Interviewer: The target is a DUF3022 family protein from Burkholderiaceae, with this sequence: MARPPFLFNDPLREHLARVISDLLPETAHFTDTQTEGGHPALRIDWTVSPFSRRHSKVTLDVVFVDSSLARYAAAPLNERARAEAVLRAYVEAVIGSMEEQYALGKETEPVSEVELGREFA

The starting minibinder is: SRLTPEERRARLAELQEELLDLGDEFERRKADRSRPLTKAEIREHMRRLSAVADAILHGQSEENPEISRQALARGEKLYRLARAALRA

Backbone model:
Amino acid sequence: MARPPFLFNDPLREHLARVISDLLPETAHFTDTQTEGGHPALRIDWTVSPFSRRHSKVTLDVVFVDSSLARYAAAPLNERARAEAVLRAYVEAVIGSMEEQYALGKETEPVSEVELGREFA
Amino acid sequence: SRLTPEERRARLAELQEELLDLGDEFERRKADRSRPLTKAEIREHMRRLSAVADAILHGQSEENPEISRQALARGEKLYRLARAALRA
């Protein structure tokens, strides 16, 4: 039998949400989920254009591949800081891309995904 | 002046509708090829409009009536500034 997958618990989810919450609007909501392949993911939902009659609610799944979440959870706090900087950089880049597409009048993909593997932890 | 909780909620709802109307105006302004906006200008207008929305949400969600009133007042000021910037 394969060992059980490493998944989020509430403290871990809350901690990683705090790491990136200042990159997101106050409407942002953080949950955890699994991909079809069984990878743990941090799910972030927010509104891109709260001033628009067209609802622009979007979802970003940050997927932790190659056991990267397990390695992060096992790492000393100083090593976690480096991983957290990677997480912030990836999330910031995705958010910026989504906002630029909206500003150009392009349709925003309702669900986006980014994978964090060995570059994270 | 002091508003009752019901009056404050009504004013926040009215400001929300005014914001959505201003958002419609922003879309029309973006489409005006005779006076094109740059990407930076579009992002700045979006920032201003979003700040109004944040103030409205704060006022609607805040249970403390004084803090909610302050959020409403801030939203009204930010709305006027966003509108002025859009129509400049």

Designer: All structures and binding outcomes here are predictions from modeled target–binder complexes, not measurements.

Interviewer: How does the binder fare with the replacement L20K, in helix 1?

Designer: It underperforms the starting design in silico. The binder's Leu20 rests against Phe51, Ser52 and Arg53 in a target loop, and the mutant has no reliable placement. Lysine probably fits poorly because it brings a positive charge beside that arginine. The start remains the baseline.

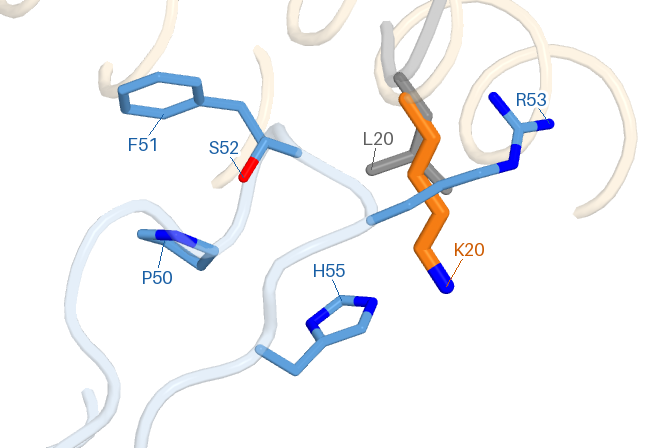
L20K near target Pro50, Phe51, Ser52, Arg53 and His55, with the old side chain gray, the new one orange and target residues blue. In every panel, a dashed line is a polar contact in that particular model; only those that persist from model to model count as bonds in the text.

Interviewer: What about L49F and A53M together, in helix 2?

Designer: That mutant underperforms by a wide margin in silico. In the baseline, binder Leu49 meets target Phe51, and binder Ala53 meets target Pro50. With both enlarged, no convincing complex emerges. Crowding against the loop is plausible, though this pair cannot show which replacement is responsible.

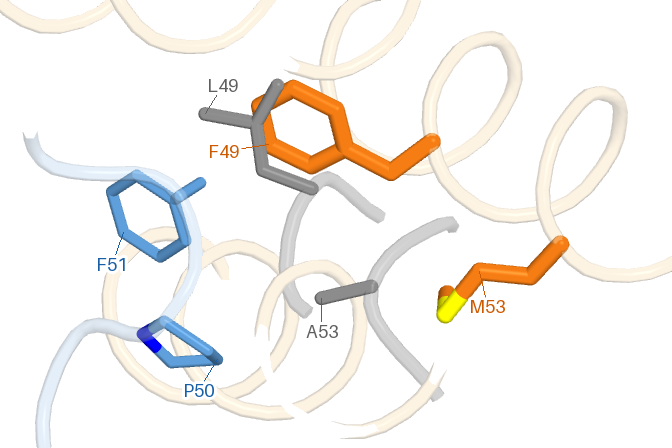
L49F and A53M beside target Pro50 and Phe51.

Interviewer: And M46Y, in the same helix?

Designer: It outperforms the baseline in silico and is carried forward. Methionine lies against target Phe51 and Tyr102. Tyrosine keeps Phe51, trades Tyr102 for the target's Ser49, Glu99 and Ala103, and hydrogen-bonds to the Ser49 backbone. A broad ring with a polar tip seems to suit this spot between loop and helix. Elsewhere, binder Lys30 gains a hydrogen bond to the target's Ala103 backbone, and binder Ile42 reaches target Leu104.

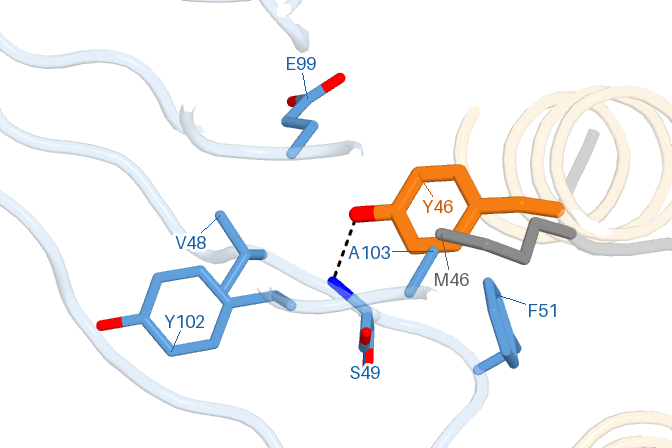
M46Y among target Val48, Ser49, Phe51, Glu99, Tyr102 and Ala103.

Interviewer: Back in helix 1, what does L20Y do?

Designer: In silico, it falls far below the new baseline. Where leucine covers the target's Phe51, Ser52 and Arg53, the tyrosine mutant cannot be positioned with confidence. The larger ring may be hard to accommodate in this binder, but there are no dependable contacts to confirm that.

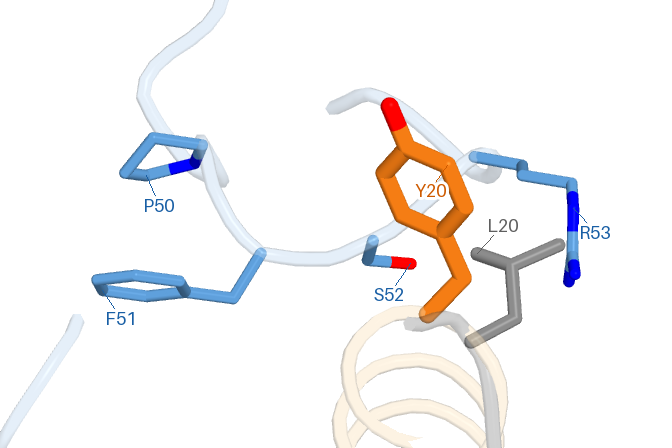
L20Y alongside target Pro50, Phe51, Ser52 and Arg53.

Interviewer: Suppose G23M in helix 1 comes with H58E in helix 2.

Designer: The pair underperforms heavily in silico, leaving the binding arrangement uncertain. Binder Gly23 only grazes target Phe51, and binder His58 has no consistent partner. Methionine might fill space that the phenylalanine needs, or glutamate might add an unwelcome charge; the two effects cannot be separated.

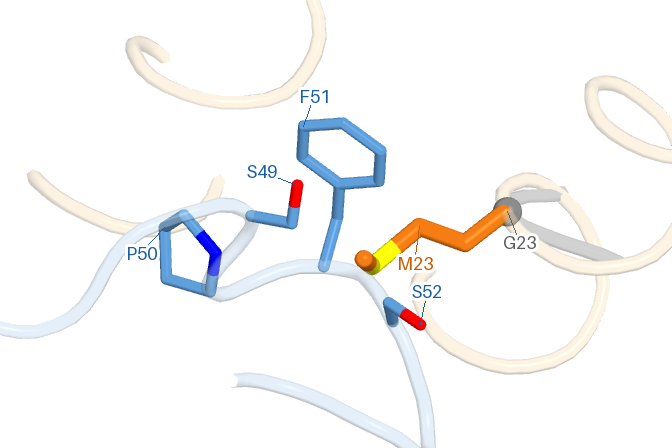
G23M near target Ser49, Pro50, Phe51 and Ser52.

Interviewer: How does L49F do on its own?

Designer: It greatly underperforms the baseline in silico. Leucine nestles against target Phe51, whereas phenylalanine yields no trustworthy complex. Both are hydrophobic, so shape or bulk is the likely problem. This replacement could account for the earlier result with A53M, though it doesn't show that methionine is tolerated there.

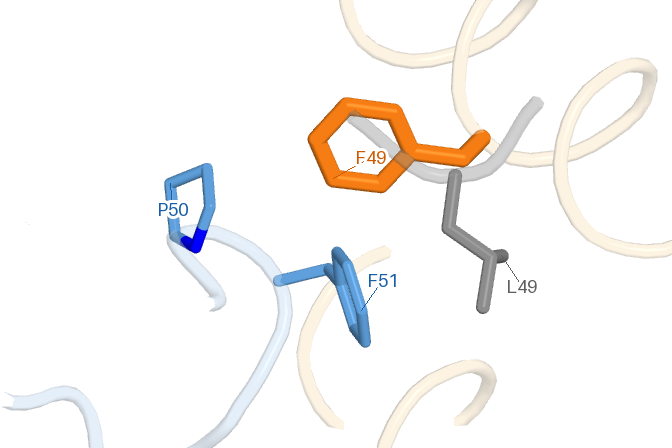
L49F next to target Pro50 and Phe51.

Interviewer: What happens when L20Y is combined with G75A, in helix 3?

Designer: Together they outperform the baseline in silico, and both are kept. Tyr20 now covers target Phe51, Ser52 and Arg53, as leucine does. Binder Arg43 gains contact with target Glu100 and binder Ser50 with target Pro50, while binder Tyr46 loses target Glu99.

Position 75 has no consistent target contact as glycine or alanine. Yet L20Y alone does very poorly on the same baseline, so G75A makes the difference when tyrosine is present. Alanine favors helices more than glycine does and may steady the fold. Its value without Tyr20 is unknown.

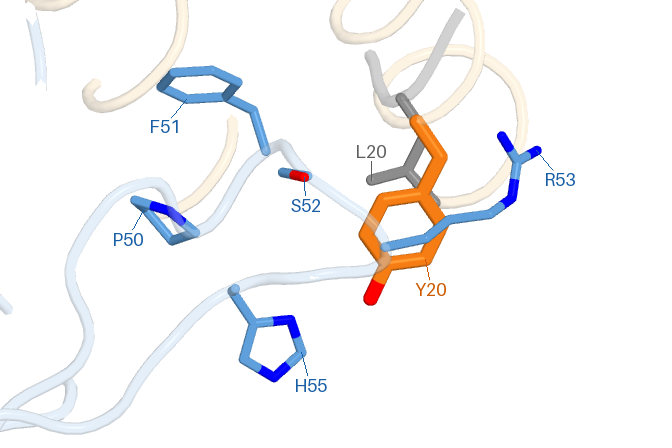
L20Y with target Pro50, Phe51, Ser52, Arg53 and His55.

Interviewer: From there, what does Y20S give?

Designer: A mutant that underperforms in silico. Ser20 still touches target Arg53 and hydrogen-bonds to it through its own backbone, but the contacts with target Phe51 and Ser52 disappear. Binder Lys39 also moves clear of the like-charged target Lys106. Apparently neither benefit makes up for the surface that the ring covers.

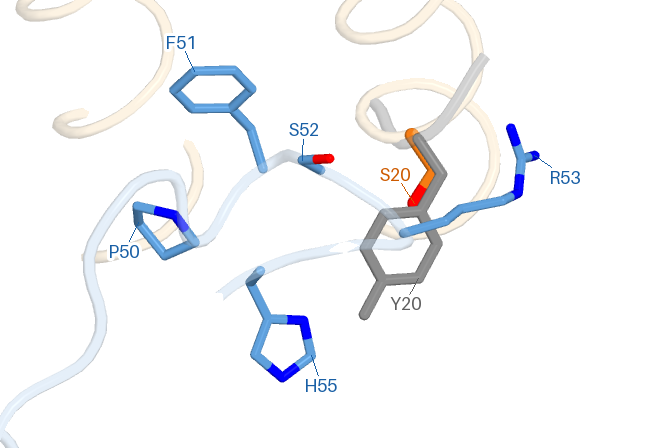
Y20S beside target Pro50, Phe51, Ser52, Arg53 and His55.

Interviewer: And one position earlier, L19K?

Designer: This one underperforms severely in silico. Binder Leu19 is among the hydrophobic side chains around target Phe51, and with lysine there is no credible docked arrangement. The likely cost is putting a charged group, which prefers water, into a greasy pocket.

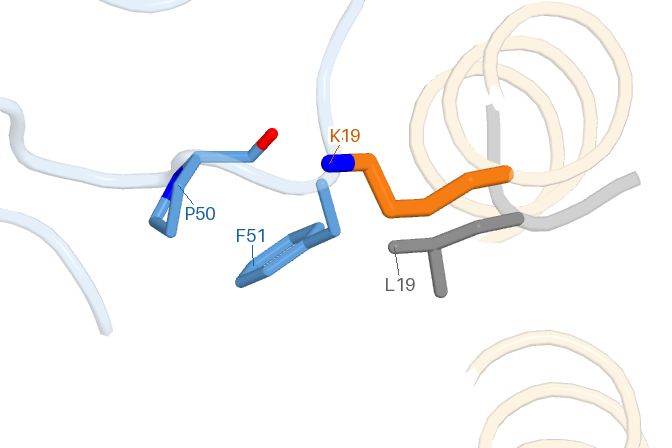
L19K near target Pro50 and Phe51.

Interviewer: How about I42L, in helix 2?

Designer: It underperforms sharply in silico. Isoleucine sits against Ala103 and Leu104 on the target helix, while the leucine mutant has no well-defined position. The two side chains share size and chemistry, so branching may matter, but the contacts don't explain so large a drop.

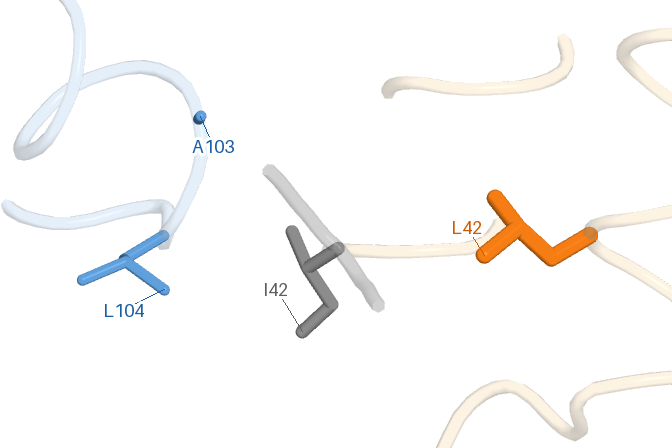
I42L alongside target Ala103 and Leu104.

Interviewer: Further along that helix, what comes of L57E?

Designer: The baseline outperforms it in silico. Leucine touches target Glu26 and Thr27; glutamate keeps only Thr27, perhaps because the two acids repel. Binder Lys39 gains a salt bridge to target Glu100 and leaves target Leu104 and Lys106. Binder Tyr46 regains target Glu99, and binder Arg43 stops resting against Glu100, so the cause may not be purely local.

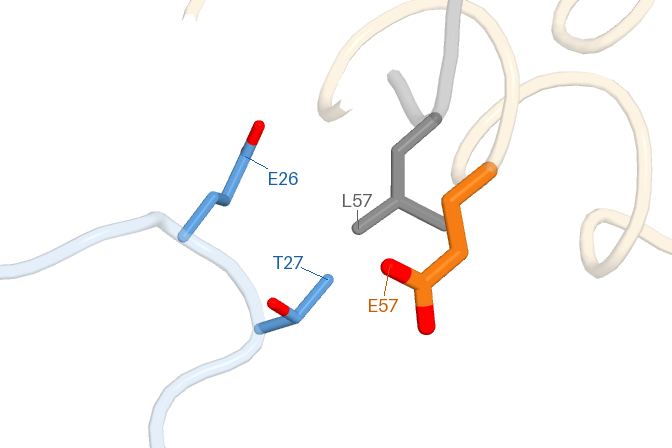
L57E next to target Glu26 and Thr27.

Interviewer: What is the result for L49T?

Designer: It underperforms by a long way in silico. Leucine's contact with target Phe51 gives way to an unresolved complex. Threonine is shorter, more polar and less suited to a helix. Since the larger phenylalanine also does badly, binder position 49 appears to need a hydrophobic side chain of about leucine's shape.

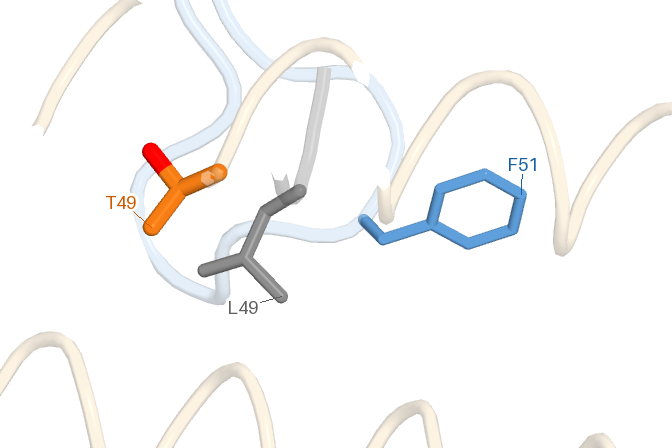
L49T beside target Phe51.

Interviewer: And D54Q, also in helix 2?

Designer: In silico, the mutant underperforms drastically. Binder Asp54 only brushes target Pro25 and Glu26, yet glutamine, which is longer and uncharged, leaves the binder without a dependable placement. Such faint contacts don't explain the result.

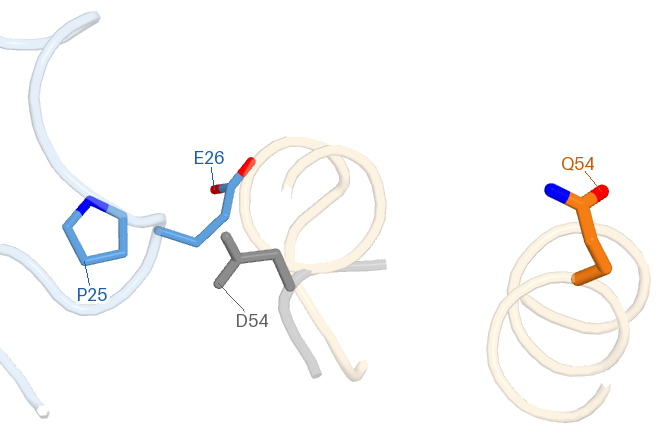
D54Q near target Pro25 and Glu26.

Interviewer: Staying in helix 2, how does R43V compare?

Designer: It outperforms the baseline by a large margin in silico and takes its place. Arginine lies against target Glu100 and forms a salt bridge with it; valine keeps the contact without the bridge. Farther along, binder His58 settles against target Glu26, and binder Asp54 hydrogen-bonds to that residue's backbone, despite bringing two negative charges close.

An exposed salt bridge often contributes little, because water competes for both charges. The compact valine may let the whole helix seat better.

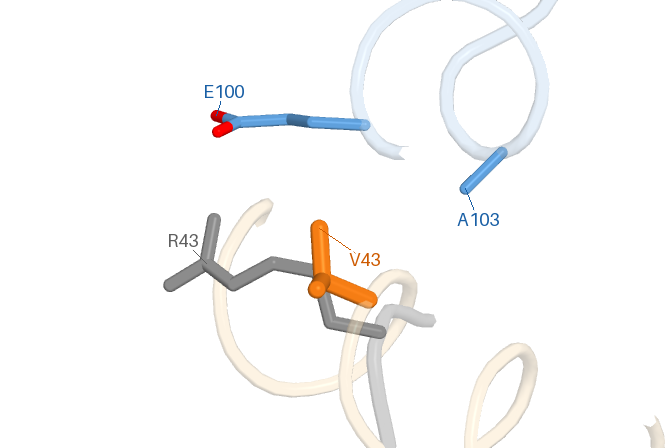
R43V with target Glu100 and Ala103.

Interviewer: What about K30V in helix 1 with I67E in helix 3?

Designer: That combination underperforms in silico. Valine cannot make lysine's hydrogen bond to the target's Ala103 backbone, and a new salt bridge from binder Glu27 to target Arg54 evidently doesn't compensate. Binder position 67 has no lasting target contact in either form. The lost bond is a reasonable suspect, but Glu67 could also disturb the fold.

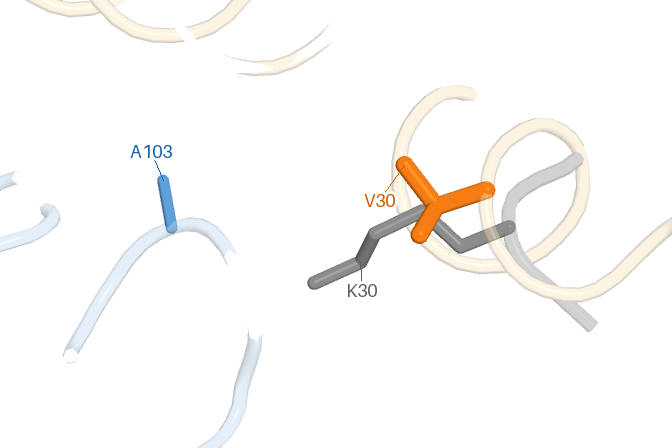
K30V next to target Ala103.

Interviewer: At the end of helix 2, what does S61G do?

Designer: It underperforms badly in silico. Serine makes only glancing contact with target Ala2, and the glycine mutant gives no clear binding geometry. That contact explains little, although glycine's flexibility might fray the helix end.

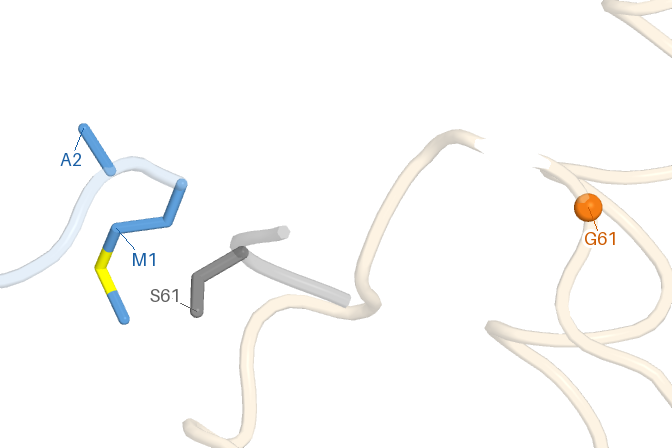
S61G near target Met1 and Ala2.

Interviewer: And A53G, within that helix?

Designer: This mutant outperforms in silico and becomes the baseline. Alanine presses against target Pro50, whereas glycine hardly reaches it. Binder Gln16 gains a hydrogen bond to the Pro50 backbone, and binder Tyr46 adds a hydrogen bond to target Ser49 and contact with target Tyr102. Binder Asp54 loses its contacts with target Glu26, both the hydrogen bond and the close approach of like charges. Removing a methyl group may give the target loop room to settle.

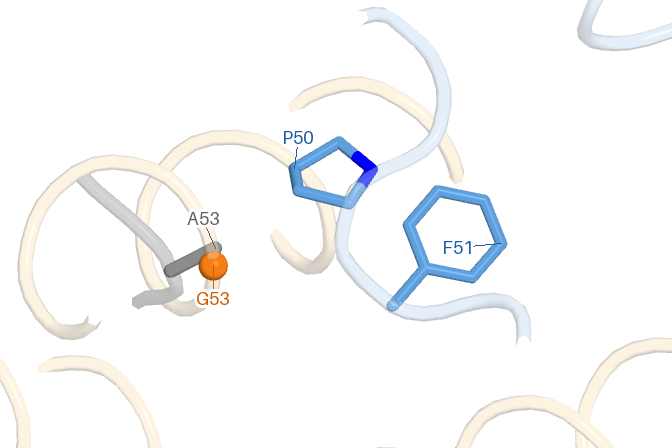
A53G beside target Pro50 and Phe51.

Interviewer: How does D24E fare, in helix 1?

Designer: It roughly ties with the baseline in silico, so aspartate stays. Asp24 forms a salt bridge with target Arg53, which the longer glutamate scarcely contacts. The binder's Glu17 and Asp21 also pair with that arginine in the baseline, which may cushion the loss.

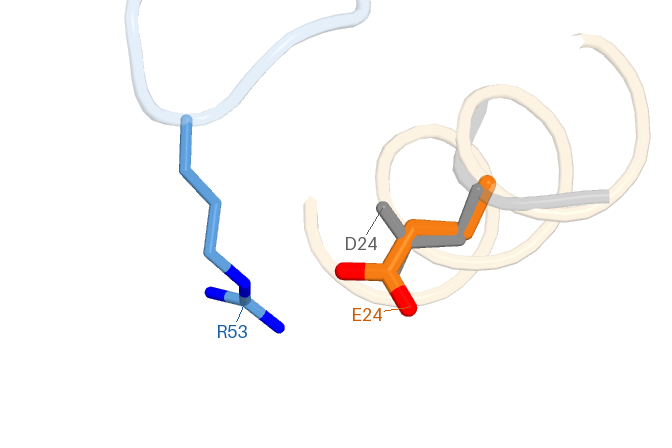
D24E alongside target Arg53.

Interviewer: And E62D, in the loop after helix 2?

Designer: Performance in silico is essentially unchanged, and the replacement is not kept. Glutamate skims target Met1, Ala2 and Arg3, while the shorter aspartate has no regular partner. Those fringe contacts seem to contribute little.

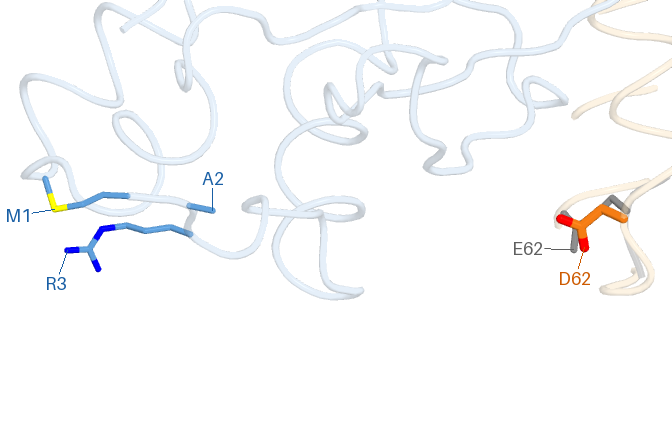
E62D near target Met1, Ala2 and Arg3.

Interviewer: Which design ranks best overall?

Designer: The one carrying L20Y, R43V, M46Y, A53G and G75A. It far outperforms the start in silico, and its interface is predicted with confidence. Its sequence is: SRLTPEERRARLAELQEELYDLGDEFERRKADRSRPLTKAEIVEHYRRLSAVGDAILHGQSEENPEISRQALARAEKLYRLARAALRA

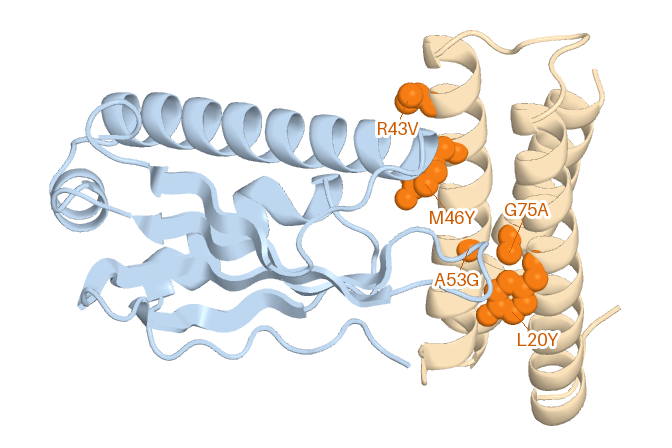
The whole final complex, with the target pale blue, the binder pale orange and side chains that differ from the start as orange spheres.

Interviewer: So what does this target want from a binder?

Designer: The predictions favor a closely fitted hydrophobic pocket for target Phe51, built from binder Leu19, Tyr20, Phe26, Tyr46 and Leu49. Tyr46 also hydrogen-bonds to target Ser49 and spans the gap to the target helix. Tyr20 is favored only in company with Ala75, and glycine is preferred to alanine at binder position 53, opposite target Pro50.

Around that pocket, they favor acidic side chains at binder positions 17, 21 and 24 for target Arg53, and hydrogen bonds from binder Gln16 and Lys30 to the target backbone. Against the target helix, they favor the binder's branched Ile42 and Val43, with its Lys39 and Arg47 pairing with target Glu100 and Glu99, respectively.

On the binder, they disfavor lysine at 19 or 20, serine at 20, leucine at 42, phenylalanine or threonine at 49, and glutamate at 57. They also favor keeping Asp54 and Ser61, where even light contact with the target does not make a residue safe to replace.